# Reading a nanobody interface on a DnaA domain

The target is a Mesorhizobium protein containing a C-terminal domain of the chromosomal replication initiator DnaA: MKRVAEKSRPKRVATTLHAMIKQRGIPEWVRQIVRETCIEYGVPMVRVLGACRRAEVCLARYAAIYRVKHIRRRASAKKIGEWFGRDHTSVFFALARHAEITGRPSLTRYALVSCANPKRRPKPRKIR

The starting binder is a nanobody: EVQLVESGGGLVQAGGSLRLSCVASGITISNLDLAWYRQPPGNERDWVATIFPKFTVYADSVKGRFTVSRDNAKNTLYLQMNSLEPEDTATYYCWDLDRDIWGQGTLVTVSS

Co-folded model of the target and the binder:
Amino acid sequence: MKRVAEKSRPKRVATTLHAMIKQRGIPEWVRQIVRETCIEYGVPMVRVLGACRRAEVCLARYAAIYRVKHIRRRASAKKIGEWFGRDHTSVFFALARHAEITGRPSLTRYALVSCANPKRRPKPRKIR
Amino acid sequence: EVQLVESGGGLVQAGGSLRLSCVASGITISNLDLAWYRQPPGNERDWVATIFPKFTVYADSVKGRFTVSRDNAKNTLYLQMNSLEPEDTATYYCWDLDRDIWGQGTLVTVSS
């Protein structure tokens, strides 16, 4: 029944990581931070750059975002968000959350109170 | 008091090598995030590399030519610079990311 000429499963699933990296213009040094952070946290890089909401993946994402901002303090939350597929509010939350969890310096003056409410967190992007 | 002191800078011909040192006192470097930055004459400080406890990240312009290492016994961070180019001419600084503490810098001049 299946037609021979039907398109194969979209490369979005099989090569999503490479597509995200190219589409977002993620610099090599940022990719290395994400890769090494993922190794440290024992989570897949594709999930950290994707919309996964599992706790251990979120912790790794927060750490990677924090490390990027710490190196390039002049990088805007919007630009970092573009690399991670997140809006700038999610980036501020990640920076504040990681600093709180680890006892490290705050890289933002954002108050965590409103961002700590789970019902107000941005939902992940759809992944098909 | 925490201090970082860079040394090892000097004049070198293009294609040459230098090793910079950053000696820390008042803290133990073994688990710190430490970085090398450089300031070319008349320009802003530019990131070179950051060493985390378990890995090192390099700016694209120096990757493959520069290597960061730490010697815990000497409480010293190193920057090995190979295949130096005139655009590598700068004052090089060691930086403690969390404490926002900089050393005084060491000048590297690469002649063509």

Residues are numbered sequentially along each chain, with no antibody scheme. All structures here are predictions, and the outcomes are scored from them, not measured.

The site is largely helical. It includes the target's hydrophobic Trp29, Ile33 and Ile71, acidic Glu28 and Glu36, and Arg67 and His70, with nearby loops supplying Arg72, Arg73, Arg74, Arg104 and Pro105. Each design is compared with its parent, the best design so far.

## T56E and D100R

What happens when the binder takes T56E in CDR2 and D100R in CDR3? Predicted affinity is higher, and this design becomes the parent.

Thr56 makes a backbone hydrogen bond to the target's Gln32, which Glu56 only grazes. Asp100 brushes the target's Arg73, whereas Arg100 puts a like charge beside it, and the binder's Leu97 loses its backbone hydrogen bond to that arginine. These contacts do not explain the gain, and neither substitution can be credited alone.

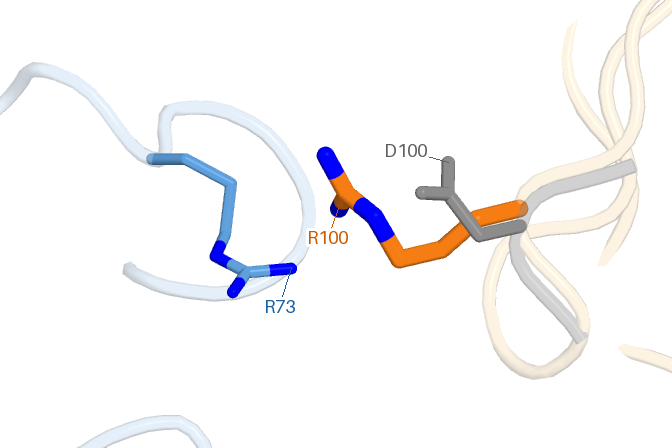
D100R beside the target's Arg73, with the old side chain gray, the new one orange and target residues blue. Only one of the repeated predictions is pictured each time, with dashes for its possible hydrogen bonds; the text follows the consensus of the predictions, so the two can differ.

## L97F

How does an aromatic ring fare in CDR3, with L97F? It is predicted to be helpful and is carried forward.

Leu97 rests against the target's His70 and hydrogen-bonds to it through the backbone. Phe97 lacks that bond but lies against both His70 and Ile71. The broader ring probably covers more of this patch.

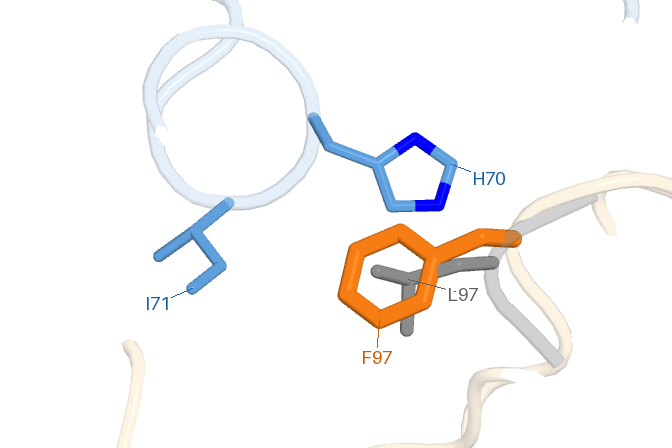
L97F with the target's His70 and Ile71.

## D98H and R100Q

What about changing CDR3 with both D98H and R100Q? The design is inferior by the score, so the parent stays.

Asp98 forms a salt bridge with the target's Arg104 and leans on Pro105, while His98 scarcely reaches either. Gln100 meets Pro105 and removes the like charge near Arg73, but gives up Arg100's hydrogen bond to the target's Ser106 backbone. Either substitution could contribute.

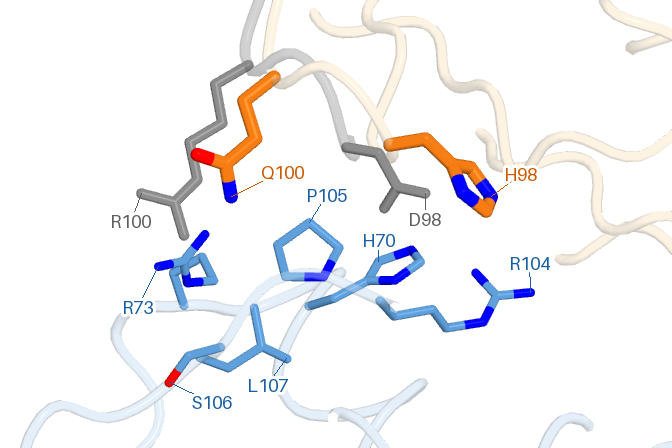
D98H and R100Q near the target's Arg73, Arg104, Pro105 and Ser106.

## L32T

Does the smaller, more polar side chain of L32T matter in CDR1? It is predicted to be harmless, scoring about the same, and is not kept.

Neither leucine nor threonine holds a lasting contact with the target here, which fits the indifference.

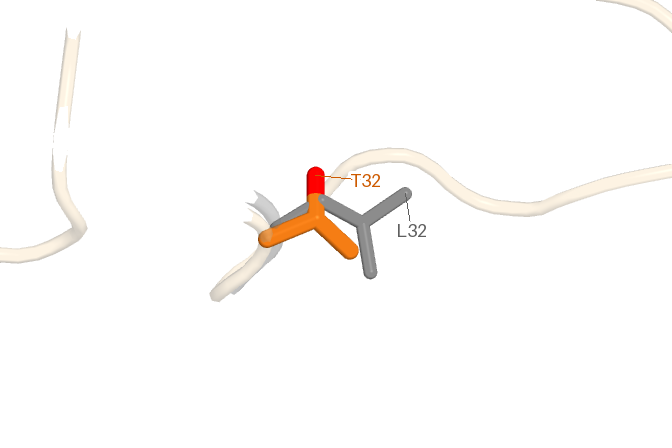
L32T, with no target residue close enough to be drawn.

## T50R and F55Y

How does CDR2 respond to T50R with F55Y? The design is far inferior by the score and is set aside.

In the parent, Thr50 touches the target's Ile71, and Phe55 lies against Glu36 and Arg67. The variant cannot be placed reliably, so its contacts are unknown. A long, charged arginine may fit poorly beside Ile71, but the tyrosine's effect cannot be separated out.

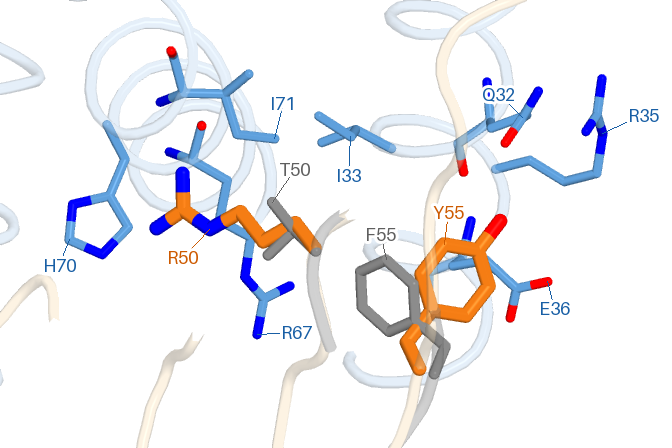
T50R and F55Y laid onto the parent's pose, near the target's Glu36, Arg67 and Ile71.

## D98H

What does D98H do by itself? Predicted affinity is lower, and the parent stands.

The binder again trades its salt bridge with the target's Arg104 and its contact with Pro105 for a faint touch. A new contact between the binder's Lys54 and the target's Glu40 does not compensate. Histidine alone is thus enough to cause a decline, probably because it lacks the negative charge.

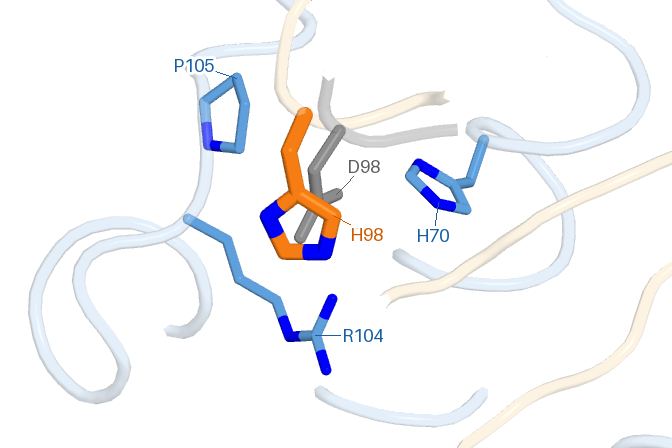
D98H with the target's His70, Arg104 and Pro105.

## D33T

What follows from D33T in CDR1? It is predicted to be very harmful and is dropped.

Asp33 nestles against the target's His70, hydrogen-bonds to it and forms a salt bridge with Arg104. Thr33 keeps no stable contact. The binder's Thr50 and Phe97 also lose Ile71, though Phe97 finds the target's Tyr66. The aspartate seems to help seat its neighbors as well as making bonds of its own.

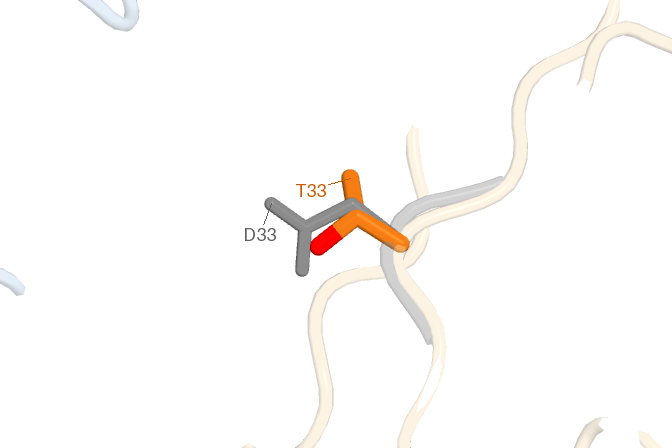
D33T, with the old binder laid onto the new pose and no target residue close enough to be drawn.

## D98K

What if D98K reverses a charge in CDR3? The result is inferior by the score, and Asp98 stays.

Lysine cannot pair with the target's positive Arg104, and it only skims Pro105. Elsewhere, the binder's Phe52 gains contact with His70, while its Lys63 loses a salt bridge to the target's Glu28. The missing acid is again a likely cause.

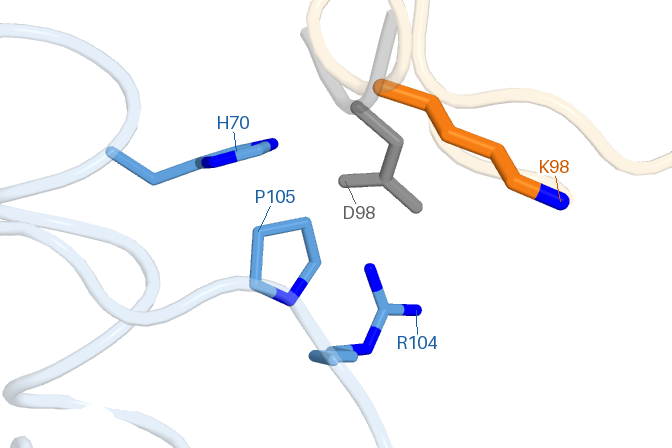
D98K with the target's His70, Arg104 and Pro105.

## F52V

How does a smaller hydrophobic residue serve in CDR2, with F52V? Predicted affinity is much lower, so the parent remains.

Phe52 sits against the target's Arg67 and Ile71, but Val52 has no persistent contact, and the binder shifts. Its Tyr37 loses a hydrogen bond to the Ile71 backbone, and Asp98 loses Arg104 and Pro105, despite a new Lys54 salt bridge to the target's Glu40. Valine appears too short to do the ring's work.

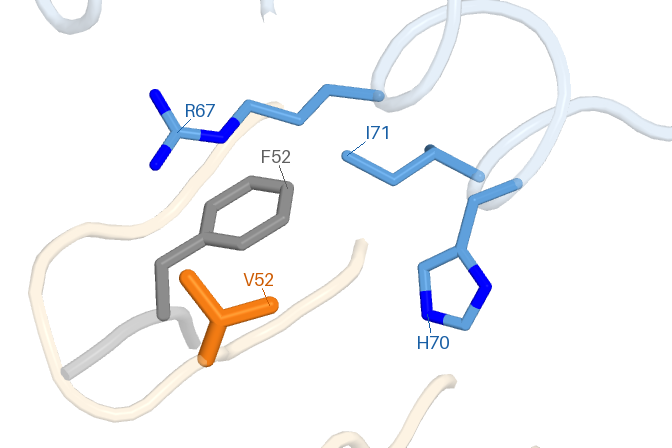
F52V with the target's Arg67, His70 and Ile71.

## D33N and F52G

What comes of pairing D33N in CDR1 with F52G in CDR2? The pair is predicted to be very harmful and is discarded.

No trustworthy binding arrangement emerges. Asparagine removes the charge that pairs with the target's Arg104, and glycine removes the ring that meets Arg67 and Ile71. Both losses plausibly matter, but their shares are unknown.

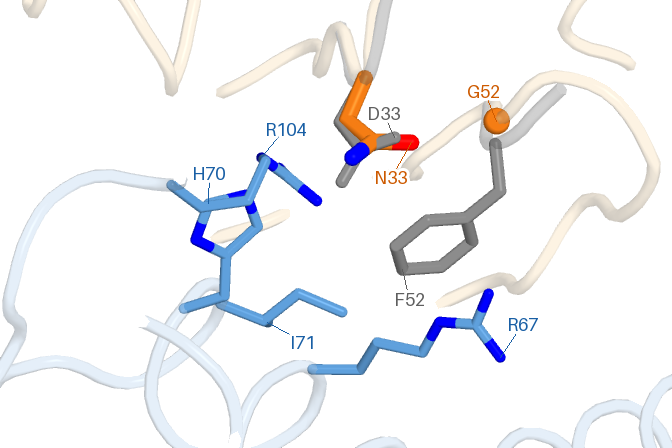
D33N and F52G laid onto the parent's pose, with the target's Arg67, His70, Ile71 and Arg104.

## D33F

What does a large ring do in CDR1, with D33F? Predicted affinity is lower, and Asp33 is retained.

Phe33 presses against the target's Tyr66, His70 and Arg104, but cannot make aspartate's hydrogen bond or salt bridge. The binder's Asn31 gains a backbone hydrogen bond to Arg104, while Tyr37 loses its bond to Ile71. The decline is milder than with threonine, perhaps because the ring at least stays in contact.

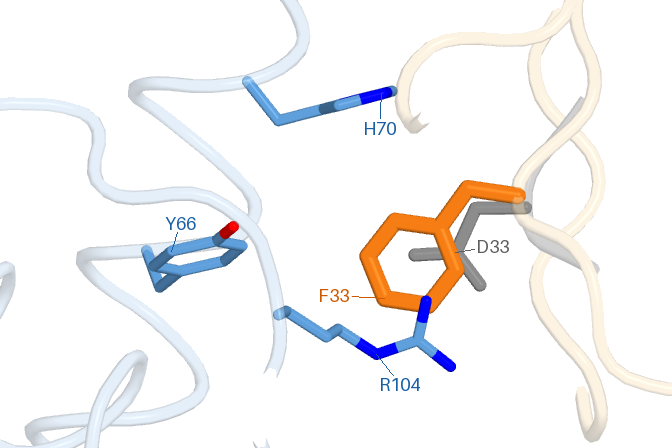
D33F with the target's Tyr66, His70 and Arg104.

## D98M

How does the flexible, nonpolar side chain of D98M do in CDR3? It is predicted to be harmful and is not adopted.

Met98 keeps contact with the target's Pro105 but loses Arg104. Histidine, lysine and methionine all forfeit the salt bridge and all score lower, suggesting that touching the proline is not enough.

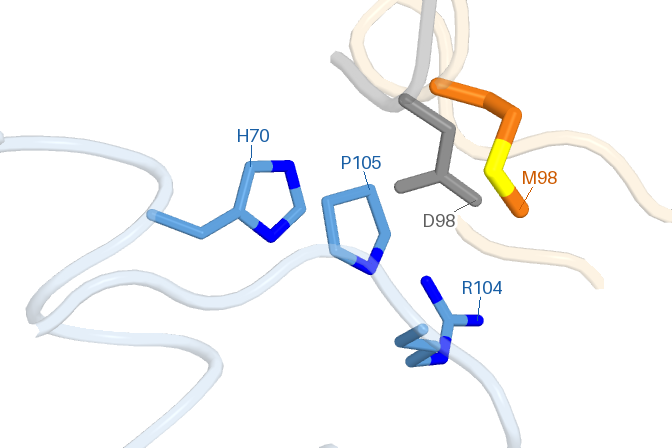
D98M with the target's His70, Arg104 and Pro105.

## F52R

What about a long, basic residue in CDR2, with F52R? This design is far inferior by the score, leaving the parent in place.

Its position on the target is too uncertain to read contacts from. The ring against the target's Arg67 and Ile71 is gone, and a positive charge near Arg67 and Arg104 may add repulsion.

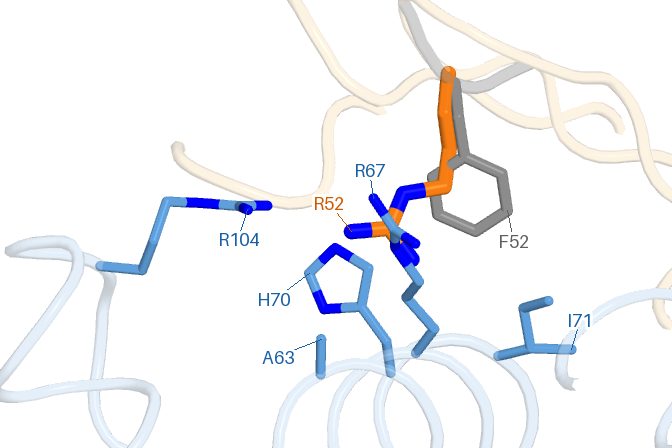
F52R laid onto the parent's pose, near the target's Arg67, His70, Ile71 and Arg104.

## F55H

What changes when F55H puts a smaller, polar ring in CDR2? Predicted affinity is lower, so Phe55 stays.

Phenylalanine spans the target's Glu36 and Arg67, whereas histidine keeps only Glu36. The larger, less polar ring is probably the better partner for the arginine's long side chain.

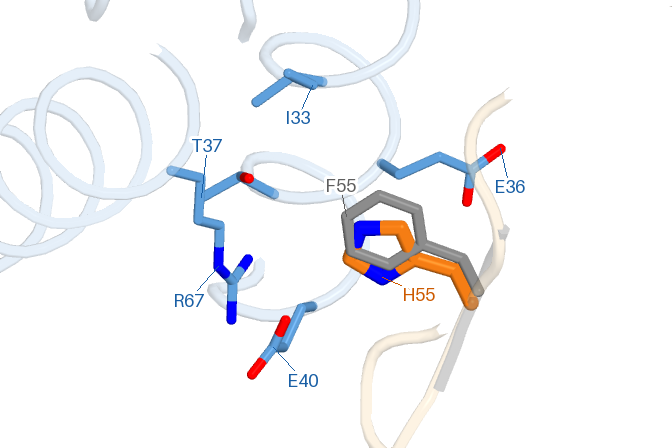
F55H among the target's Ile33, Glu36, Glu40 and Arg67.

## F52Y

What does adding a hydroxyl in CDR2 through F52Y do? The design is superior by the score and becomes the parent.

Tyr52 keeps the target's Arg67 and now lies against His70, hydrogen-bonding to it. Both this position and the binder's Thr50 lose contact with Ile71. Keeping a ring while adding a polar bond apparently outweighs those losses.

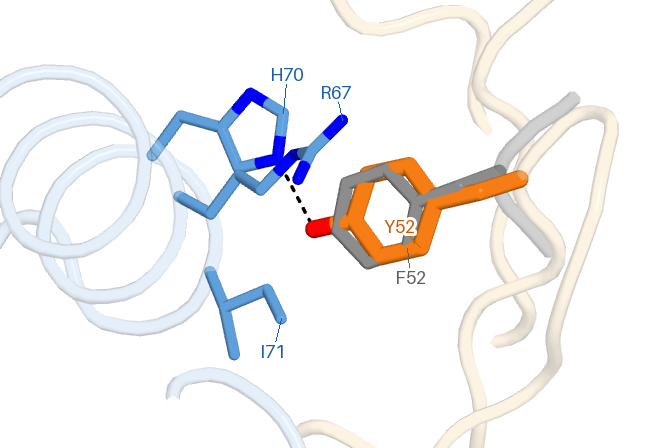
F52Y with the target's Arg67, His70 and Ile71.

## Y52E

How does an acid fare at that same position, with Y52E? It is predicted to be very harmful, and Tyr52 stays.

Glu52 forms salt bridges with the target's Arg67 and Arg104, but loses His70, and the binder moves. The framework's Glu44 and Asp46 lose their salt bridges to Arg74 and Arg72, and the binder's Val57 leaves Trp29. Matching charges locally seems unable to replace a ring that helps position the whole binder.

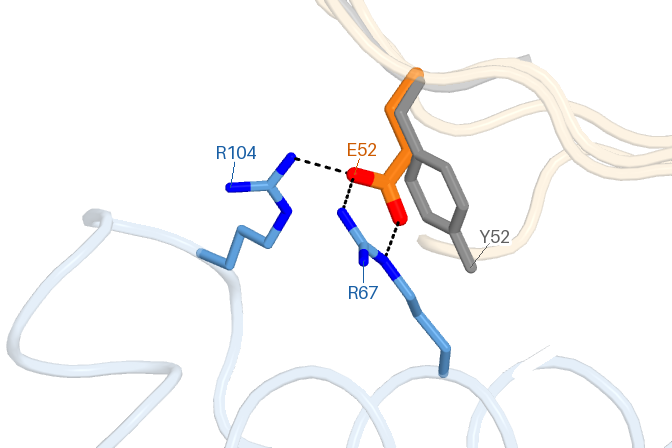
Y52E with the target's Arg67 and Arg104, the old binder laid onto the new pose.

## What this target wants

The best design carries F52Y, T56E, L97F and D100R: EVQLVESGGGLVQAGGSLRLSCVASGITISNLDLAWYRQPPGNERDWVATIYPKFEVYADSVKGRFTVSRDNAKNTLYLQMNSLEPEDTATYYCWDFDRRIWGQGTLVTVSS

It is far superior to the start by the score, and its interface is predicted with confidence.

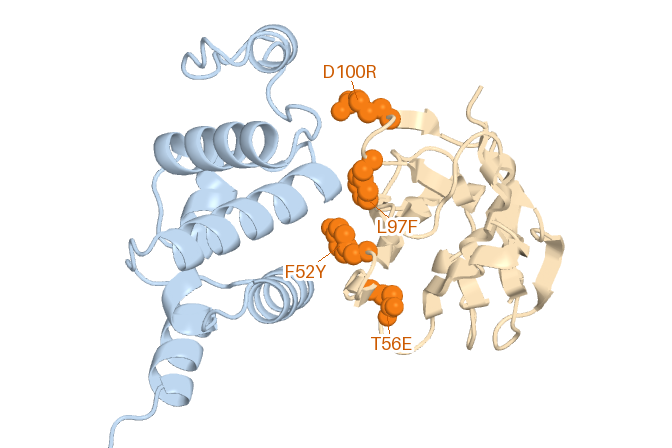
The final complex, with the target pale blue, the binder pale orange and side chains that differ from the start as orange spheres.

The predictions favor aromatic binder residues along the target's helical surface: tyrosine at 52 for Arg67 and His70, phenylalanine at 55 for Glu36 and Arg67, and phenylalanine at 97 for His70 and Ile71. They also favor aspartates at 33 and 98, both paired with the target's Arg104.

Other binder contacts support these, though no substitution tests them. Trp47 and Val57 cover the hydrophobic patch around the target's Trp29, Tyr37 bonds to the Ile71 backbone, and Glu44, Asp46 and Lys63 pair with Arg74, Arg72 and Glu28, respectively. Glu56 and Arg100 are favored as a pair, for unclear reasons, and binder position 32 tolerates threonine.

The predictions argue against replacing either aspartate, putting a small or charged residue at 52, using histidine at 55, or combining T50R with F55Y. Even on this arginine-rich site, they favor an acid only where it leaves the aromatic contacts intact.